The starting design is a 122-residue nanobody that sits against strands, loops and a helix of an HTH arsR-type domain-containing protein from Gammaproteobacteria.

Target: MDSIESAKVLKELGHPERLRVFQELSDVGLEGITVGELRDRLKLNGSTLSNYLSNLVAVNLVVQVREGKSIRCTANYDTFDAAFDYIRRNCGKCPATY

Starting nanobody: QVQLVESGGGSAQPGGSLRLSCAVSGSTDNIIYLGWFRQAPGKQRELVARIYKRSGRANYADSVKGRFTISRDNGWNTVYLQSNSLKPEDSAVYYCNVIKYIPDPGLGENYWGQGTQVTVSS

In silico complex, binder last:
């Protein structure tokens, strides 16, 4: 992951409601949840949630999988870890324990 | 198109081990995840372990952490589940799973094997 990709990931997580969406997906576990169930849990309207999910999918923080007529969303922890690992590895003056 | 064939299921005693294998054939391009699910009678299918093709990192269900290890060969032709310290509650049909990105319409798609039975005596 390069600096441009890492910055895009951090940008999308830097929005309070998108962060809330990502955290809810992380909390439901590795199998994720359908878009309809996620909307109900977050009490968001469909267009608002769709916009947030679209932004997260575009940076690979969320993976959407078709299941019949439903779409299942999972948090992509690999992208999340890679973005933060990039920042840590490129911090030449950072203390090792912080 | 990808095809998945599981093997290595069978019977074990509590505390025993089994090694499950999944032969992956067809195109492996655009695979996002490979993994194992299981389904006991009368229960919903649950994710056991998942490996990310890009990084090789793995995630595990809490119920199997420290006991099960997912791995693969260098070519991603075979995915393994080393199942140690087996318990009766691990008894289930185990399914190999792949999620492959399909550019049109830009979604992931599940592929499933036929399943292999694991039975741990109580």
């Amino acid at each position: 992951m390069d600096s441009i990709e890492s910055a895009k990931v951090l940008k999308e997580l830097g929005h309070p409601e998108r962060l809330r969406v990502f955290q809810e997906l992380s909390d439901v576990g590795l199998e994720g949840i359908t878009v309809g169930e996620l909307r109900d849990r977050l009490k968001l309207n469909g267009s608002t949630l769709s916009n947030y999910l679209s932004n997260l999918v575009a940076v690979n923080l969320v993976v959407q999988v078709r299941e019949g007529k439903s779409i299942r969303c999972t948090a992509n922890y690999d992208t999340f870890d890679a973005a933060f690992d990039y920042i840590r590895r490129n911090c030449g003056k950072c203390p090792a324990t912080y | 198109q990808v095809q998945l064939v599981e093997s290595g299921g069978g019977s074990a005693q509590p505390g025993g081990s089994l090694r499950l294998s999944c032969a992956v054939s067809g195109s492996t391009d655009n695979i996002i995840y490979l993994g194992w699910f299981r389904q006991a009678p009368g229960k919903q299918r649950e994710l056991v372990a998942r490996i990310y093709k890009r990084s090789g990192r793995a995630n595990y269900a809490d119920s199997v952490k420290g006991r099960f290890t997912i791995s693969r060969d260098n070519g991603w032709n075979t995915v393994y589940l080393q199942s140690n310290s087996l318990k009766p509650e691990d008894s289930a049909v185990y399914y190999c799973n792949v999620i492959k990105y399909i550019p049109d319409p830009g979604l992931g798609e599940n592929y499933w094997g036929q399943g292999t039975q694991v039975t741990v005596s109580s």

Numbering is sequential along each chain. In the binder's CDR1, Ile32 and Tyr33 rest on target Val63. Framework Leu47 and CDR2 residues Arg50 and Asn59 gather around target Leu30, while Tyr52, Ser55 and Arg57 face the target's acidic Asp78, Asp81 and Asp85. CDR3 follows a target strand, with Gly108 hydrogen-bonding to the backbone of that strand's Gln64 and Arg66.

All structures and binding effects here are computed, not measured, and may be mistaken.

## Variant 1: N59D+I102N

Binder Asn59 touches target Leu30, while Ile102 has no lasting contact. Next to the starting design, this variant is predicted to bind better, and it becomes the parent. Asp59 still touches Leu30 and Asn102 stays free, so the contacts do not explain the gain.

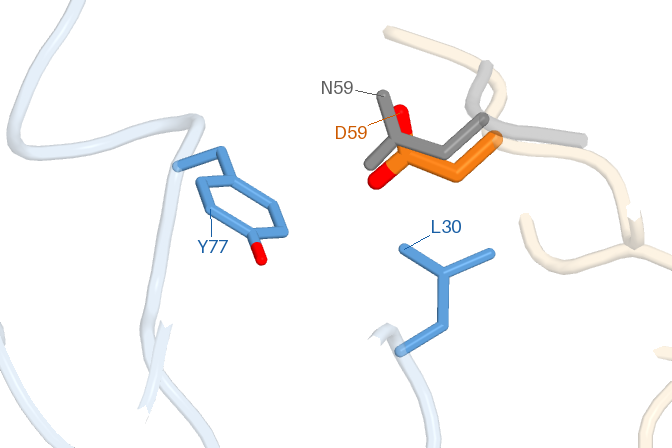
N59D beside target Leu30 and Tyr77, with the old side chain gray, the new one orange and target residues blue. Each close-up shows one of several predicted models, with close polar atoms joined by dashes; the text follows the consensus of the predictions, so the two can differ.

## Variant 2: R57V+L107I

The parent's Arg57 lies against target Tyr77 and forms a salt bridge with Asp81; its Leu107 touches target Gln64, Arg66 and Ile71. Predicted binding moves sharply downward, and the parent stays. Val57 loses touch with the target, whereas Ile107 keeps leucine's partners and adds Val65. Losing arginine's contacts may be costly in this setting, although neither edit is tested alone.

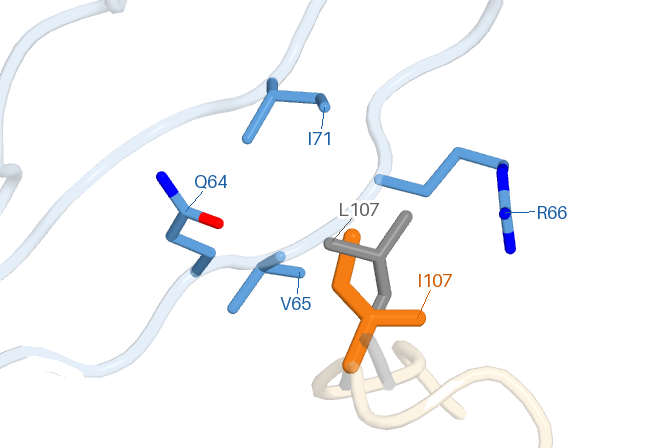
L107I beside target Gln64, Val65, Arg66 and Ile71.

## Variant 3: Y33D+Y52F

Binder Tyr33 hydrogen-bonds to target Thr74, and Tyr52 leans on target Asp78. According to the structural model, the pair greatly decreases binding, so it is dropped. No reliable bound arrangement emerges. A carboxylate near the target's hydrophobic Val63 may be unfavorable, but the missing hydroxyl at position 52 could also matter.

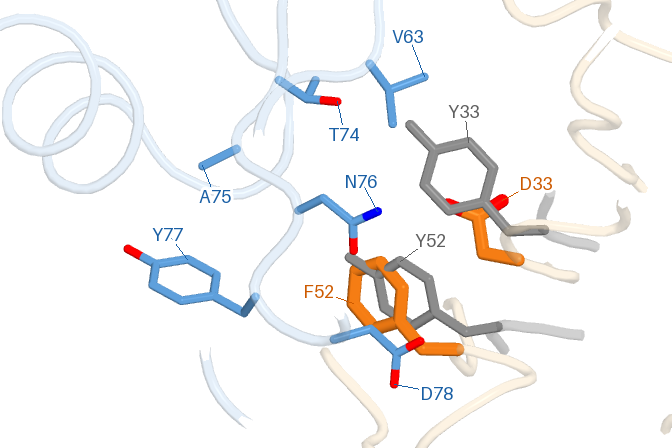
Y52F and Y33D with target Val63, Thr74, Ala75, Asn76, Tyr77 and Asp78.

## Variant 4: I32M+R57L

Binder Ile32 covers target Val63, and Arg57 engages target Tyr77 and Asp81. This variant is expected to bind far worse than the parent and is set aside. Met32 still reaches Val63, but Leu57 finds no steady partner. Leucine cannot replace a charge pair, which plausibly contributes here.

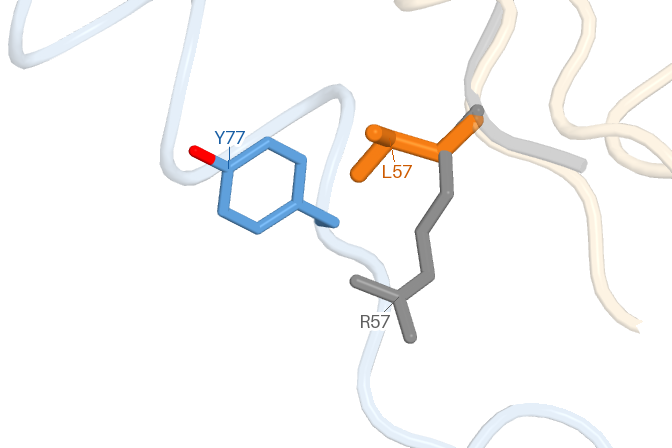
R57L near target Tyr77, with the old binder laid onto the new pose.

## Variant 5: S55D+D59N

Binder Ser55 hydrogen-bonds to target Asp78, and Asp59 touches target Leu30. The computed direction for binding is steeply downward, and neither edit is kept. The binder cannot be placed with confidence. Asp55 probably repels Asp78, and reverting position 59 may undo the earlier gain.

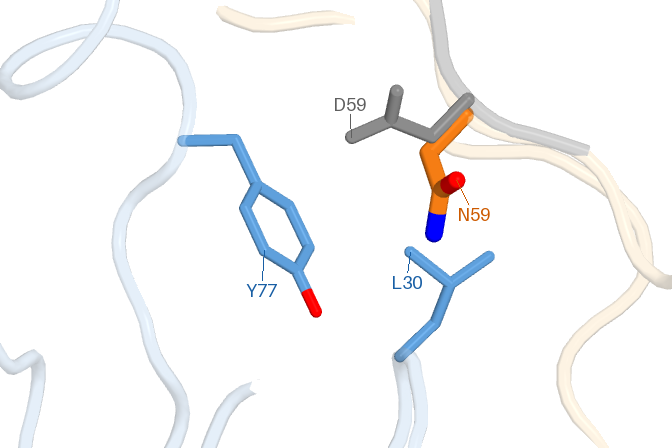
D59N near target Leu30 and Tyr77, with the variant laid onto the parent's pose.

## Variant 6: Y52V+R57S

Binder Tyr52 contacts target Asp78, while Arg57 contacts target Tyr77 and Asp81. In the model, these edits leave binding about the same, and the parent is retained. Ser57 has no stable contact, but Val52 and Tyr33 now meet target Leu30 as Leu47 leaves it. Binder Asp59 bonds to the Leu30 backbone, and Tyr33 also presses on target Thr74. This repacking may offset the lost salt bridge, so Arg57 appears replaceable in some settings.

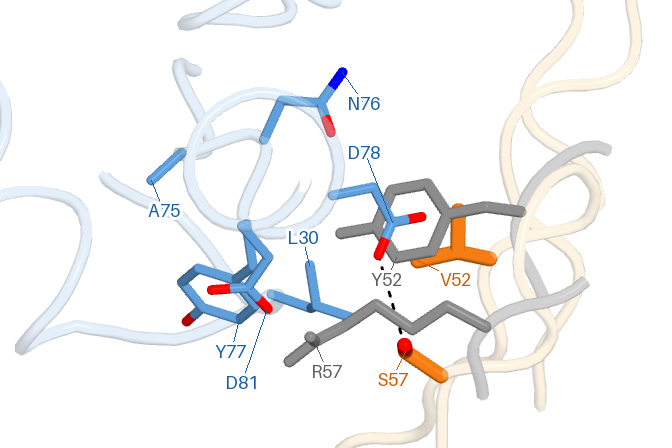
Y52V and R57S with target Leu30, Ala75, Asn76, Tyr77, Asp78 and Asp81.

## Variant 7: L107V+G108A

Binder Leu107 lies across target Gln64, Arg66 and Ile71, and Gly108 pairs with the target strand's backbone. The variant is predicted to bind about as well as the parent, which stays. Val107 touches only Arg66, while Ala108 preserves the backbone bonds and sets its methyl group on target Val65. Lost and gained packing may cancel.

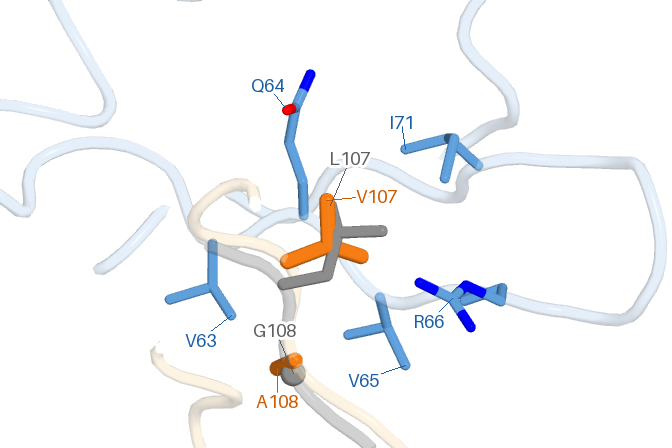
G108A and L107V with target Val63, Gln64, Val65, Arg66 and Ile71.

## Variant 8: R50N+L107D

Binder Arg50 rests on target Leu30 and bonds to its backbone; Leu107 touches target Gln64, Arg66 and Ile71. Predicted binding falls steeply, and the edits are discarded. With no dependable pose, the cause is uncertain. Asparagine may be too short to reach Leu30, and aspartate is a poor match for nonpolar Ile71.

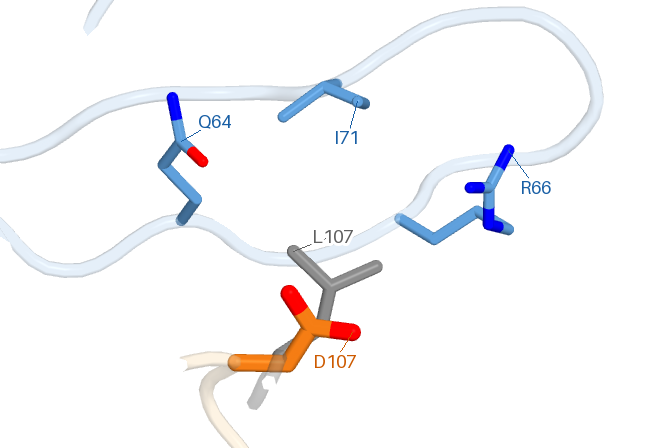
L107D beside target Gln64, Arg66 and Ile71.

## Variant 9: Y33M+S55Q

Binder Tyr33 and Ser55 hydrogen-bond to target Thr74 and Asp78, respectively. According to the model, the pair increases binding, giving a new parent. Met33 settles on target Val63, and Gln55 lies against target Asp78 and Ala82. The backbones of binder Gln55, Gly56 and Arg57 now bond to Asp78, while Tyr52 reaches target Asn76. A loop cradling the aspartate is a likely source of the gain, though neither edit can take sole credit.

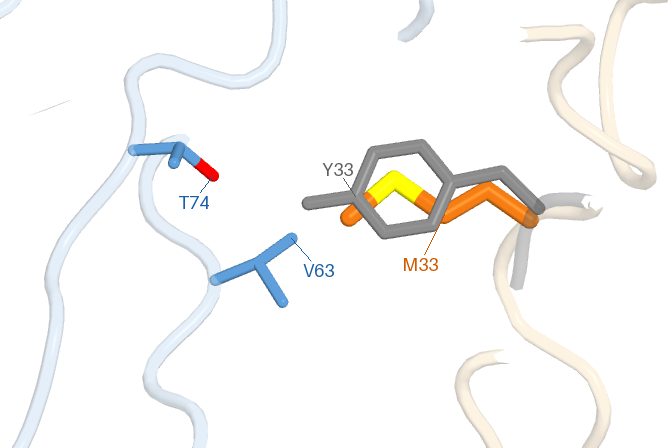
Y33M beside target Val63 and Thr74.

## Variant 10: I32F+N110K

Binder Ile32 sits on target Val63, while Asn110 only grazes target Val65 and Arg66. Compared with the parent, this variant is predicted to bind far worse and is not kept. Its placement is too uncertain to assign contacts. The rigid phenyl ring may crowd Val63, but this pair alone cannot separate the edits.

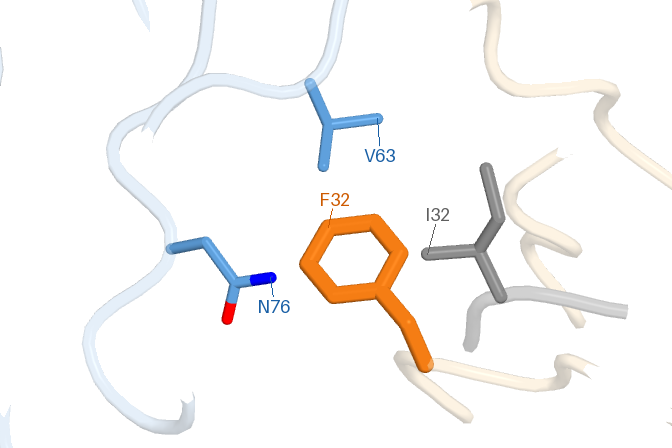
I32F beside target Val63 and Asn76.

## Variant 11: I32M+M33F

Binder Ile32 and Met33 both touch target Val63. Modelled binding turns sharply downward, so the parent stands. The replacements still meet Val63, Phe33 adds target Asn76, and the backbone of binder Arg54 bonds to target Asp78. However, Gly56 and Arg57 lose their bonds to Asp78, and Tyr52 leaves Asn76. Reshaping CDR1 may displace the neighboring CDR2.

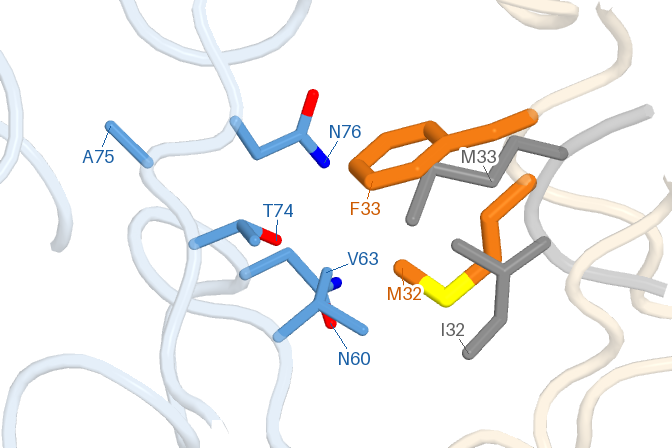
M33F and I32M with target Asn60, Val63, Thr74, Ala75 and Asn76.

## Variant 12: P105I+N110K

Binder Pro105 has no consistent partner, and Asn110 brushes target Val65 and Arg66. The model indicates increased binding, and this variant becomes the parent. Ile105 leans on target Arg66, while Lys110 lies along target Val65 and Glu67, forming a salt bridge with the latter. Binder Arg50 regains packing on target Leu30, and Met33 leaves target Val63. Fuller coverage of the strand, with a matching charge, probably helps. This also points to Phe32 as the likelier liability in variant 10.

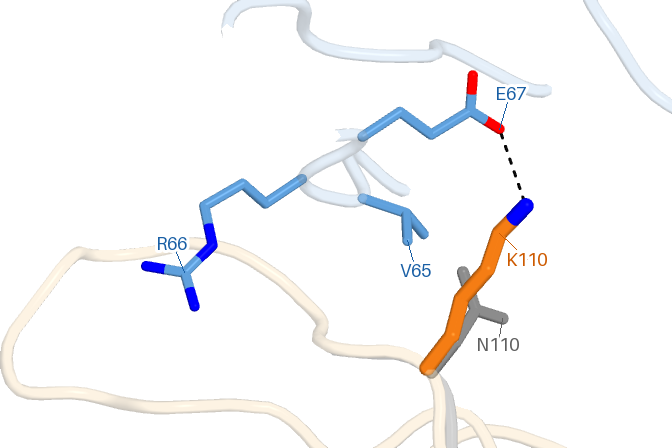
N110K beside target Val65, Arg66 and Glu67.

## Variant 13: Q55N+D59M

Binder Gln55 touches target Asp78 and Ala82 and bonds to Asp78 through its backbone; Asp59 touches target Leu30. The variant is expected to bind far worse than the parent and is dropped. Met59 adds target Tyr77, but Asn55 no longer reaches Ala82, and the loop's backbone bonds to Asp78 disappear. Disruption of that cradle is the likely cost.

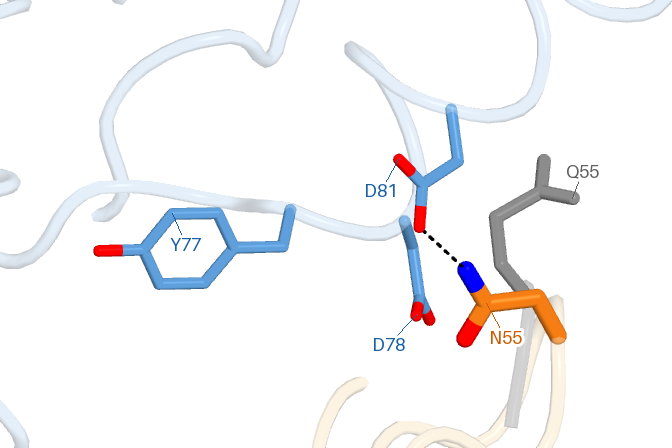
Q55N near target Tyr77, Asp78 and Asp81, with the old binder laid onto the new pose.

## Variant 14: R50F+Y52H

Binder Arg50 touches target Leu30 and bonds to its backbone; Tyr52 rests on target Asn76 and Asp78. The predicted direction for binding is downward, and the parent remains. His52 hydrogen-bonds to Asn76 and still touches Asp78. Phe50 meets Leu30 but cannot donate arginine's hydrogen bond, which may explain part of the decline. Binder Ile32 and Lys110 also lose packing on target Val63 and Glu67, respectively.

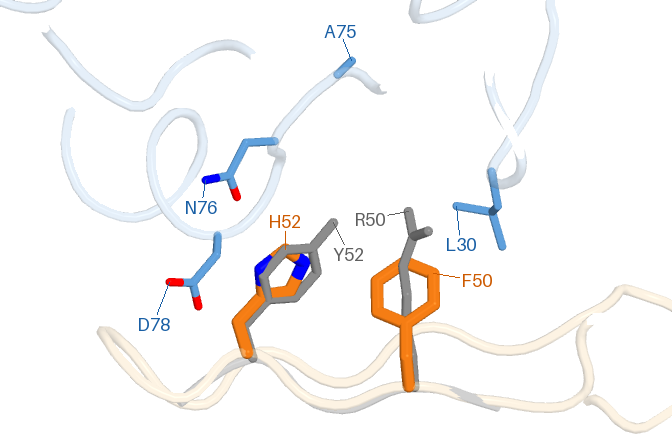
Y52H and R50F with target Leu30, Ala75, Asn76 and Asp78.

## Variant 15: D59Q+I105L

Binder Asp59 contacts target Leu30, and Ile105 contacts target Arg66. In the model, these edits decrease binding, so neither is carried forward. Both positions keep their partners, but binder Arg50 loses packing on Leu30. Binder Arg57 leaves target Tyr77 and shifts its salt bridge from Asp81 to Asp85, suggesting an indirect cost.

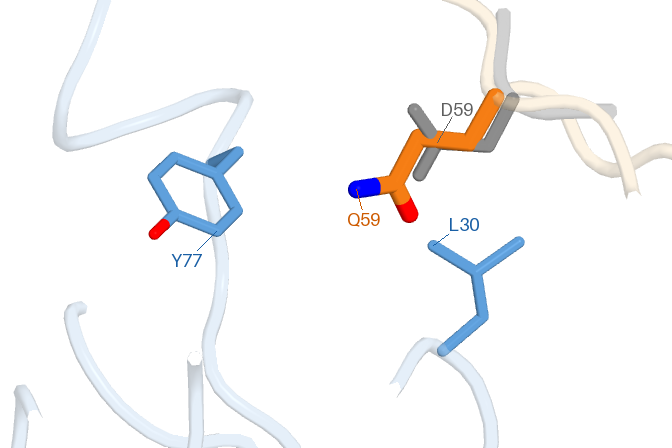
D59Q beside target Leu30 and Tyr77.

## Variant 16: R50Y+E109I

Binder Arg50 holds target Leu30, and Glu109 forms a salt bridge with target Arg66. Next to the parent, the variant is predicted to bind far worse and is discarded. Tyr50 makes no lasting contact, and Ile109 merely rests against Arg66. Binder Ile32 and Lys110 again lose packing. Giving up both the hydrogen bond and the charge pair probably contributes.

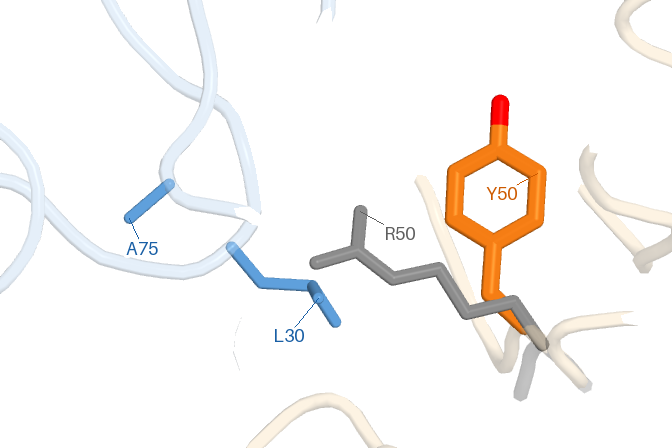
R50Y beside target Leu30 and Ala75.

## What the target favors

Variant 12 is the best design overall and is predicted to bind far better than the start. It carries Y33M+S55Q+N59D+I102N+P105I+N110K.

Final nanobody: QVQLVESGGGSAQPGGSLRLSCAVSGSTDNIIMLGWFRQAPGKQRELVARIYKRQGRADYADSVKGRFTISRDNGWNTVYLQSNSLKPEDSAVYYCNVIKYNPDIGLGEKYWGQGTQVTVSS

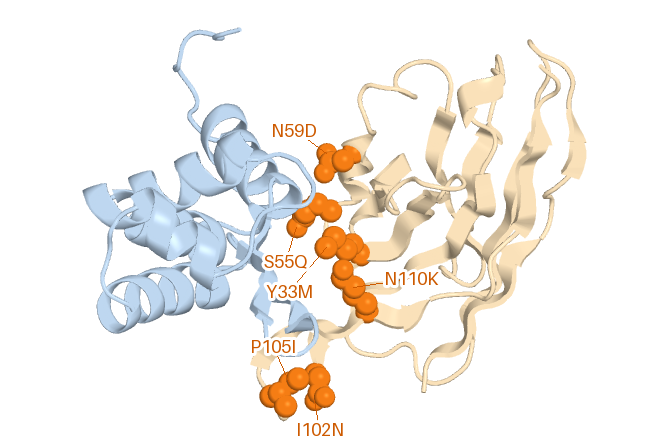
The final complex, with the target pale blue, the binder pale orange and side chains that differ from the start as orange spheres.

The predictions favor a CDR2 whose backbone at positions 55 to 57 cradles target Asp78, with Gln55 reaching target Ala82 and Arg57 pairing with target Asp81. Around target Leu30, they favor a long hydrogen-bond donor, Arg50, flanked by binder Leu47 and Asp59. Near target Val63, they favor the aliphatic side chains of binder Ile32 and Met33.

Along the target strand, the preferred CDR3 has a small residue at 108 for backbone pairing and hydrophobic side chains at 99, 105 and 107. Its charges complement the target's, with Glu109 facing Arg66 and Lys110 facing Glu67.

Because edits come in pairs, individual warnings are tentative. The predictions disfavor aspartate at binder positions 33, 55 and 107, phenylalanine at 32 or 33, replacement of Arg50, and removal of Arg57 without compensating contacts. They also disfavor extra packing gained at the expense of the backbone bonds to target Asp78.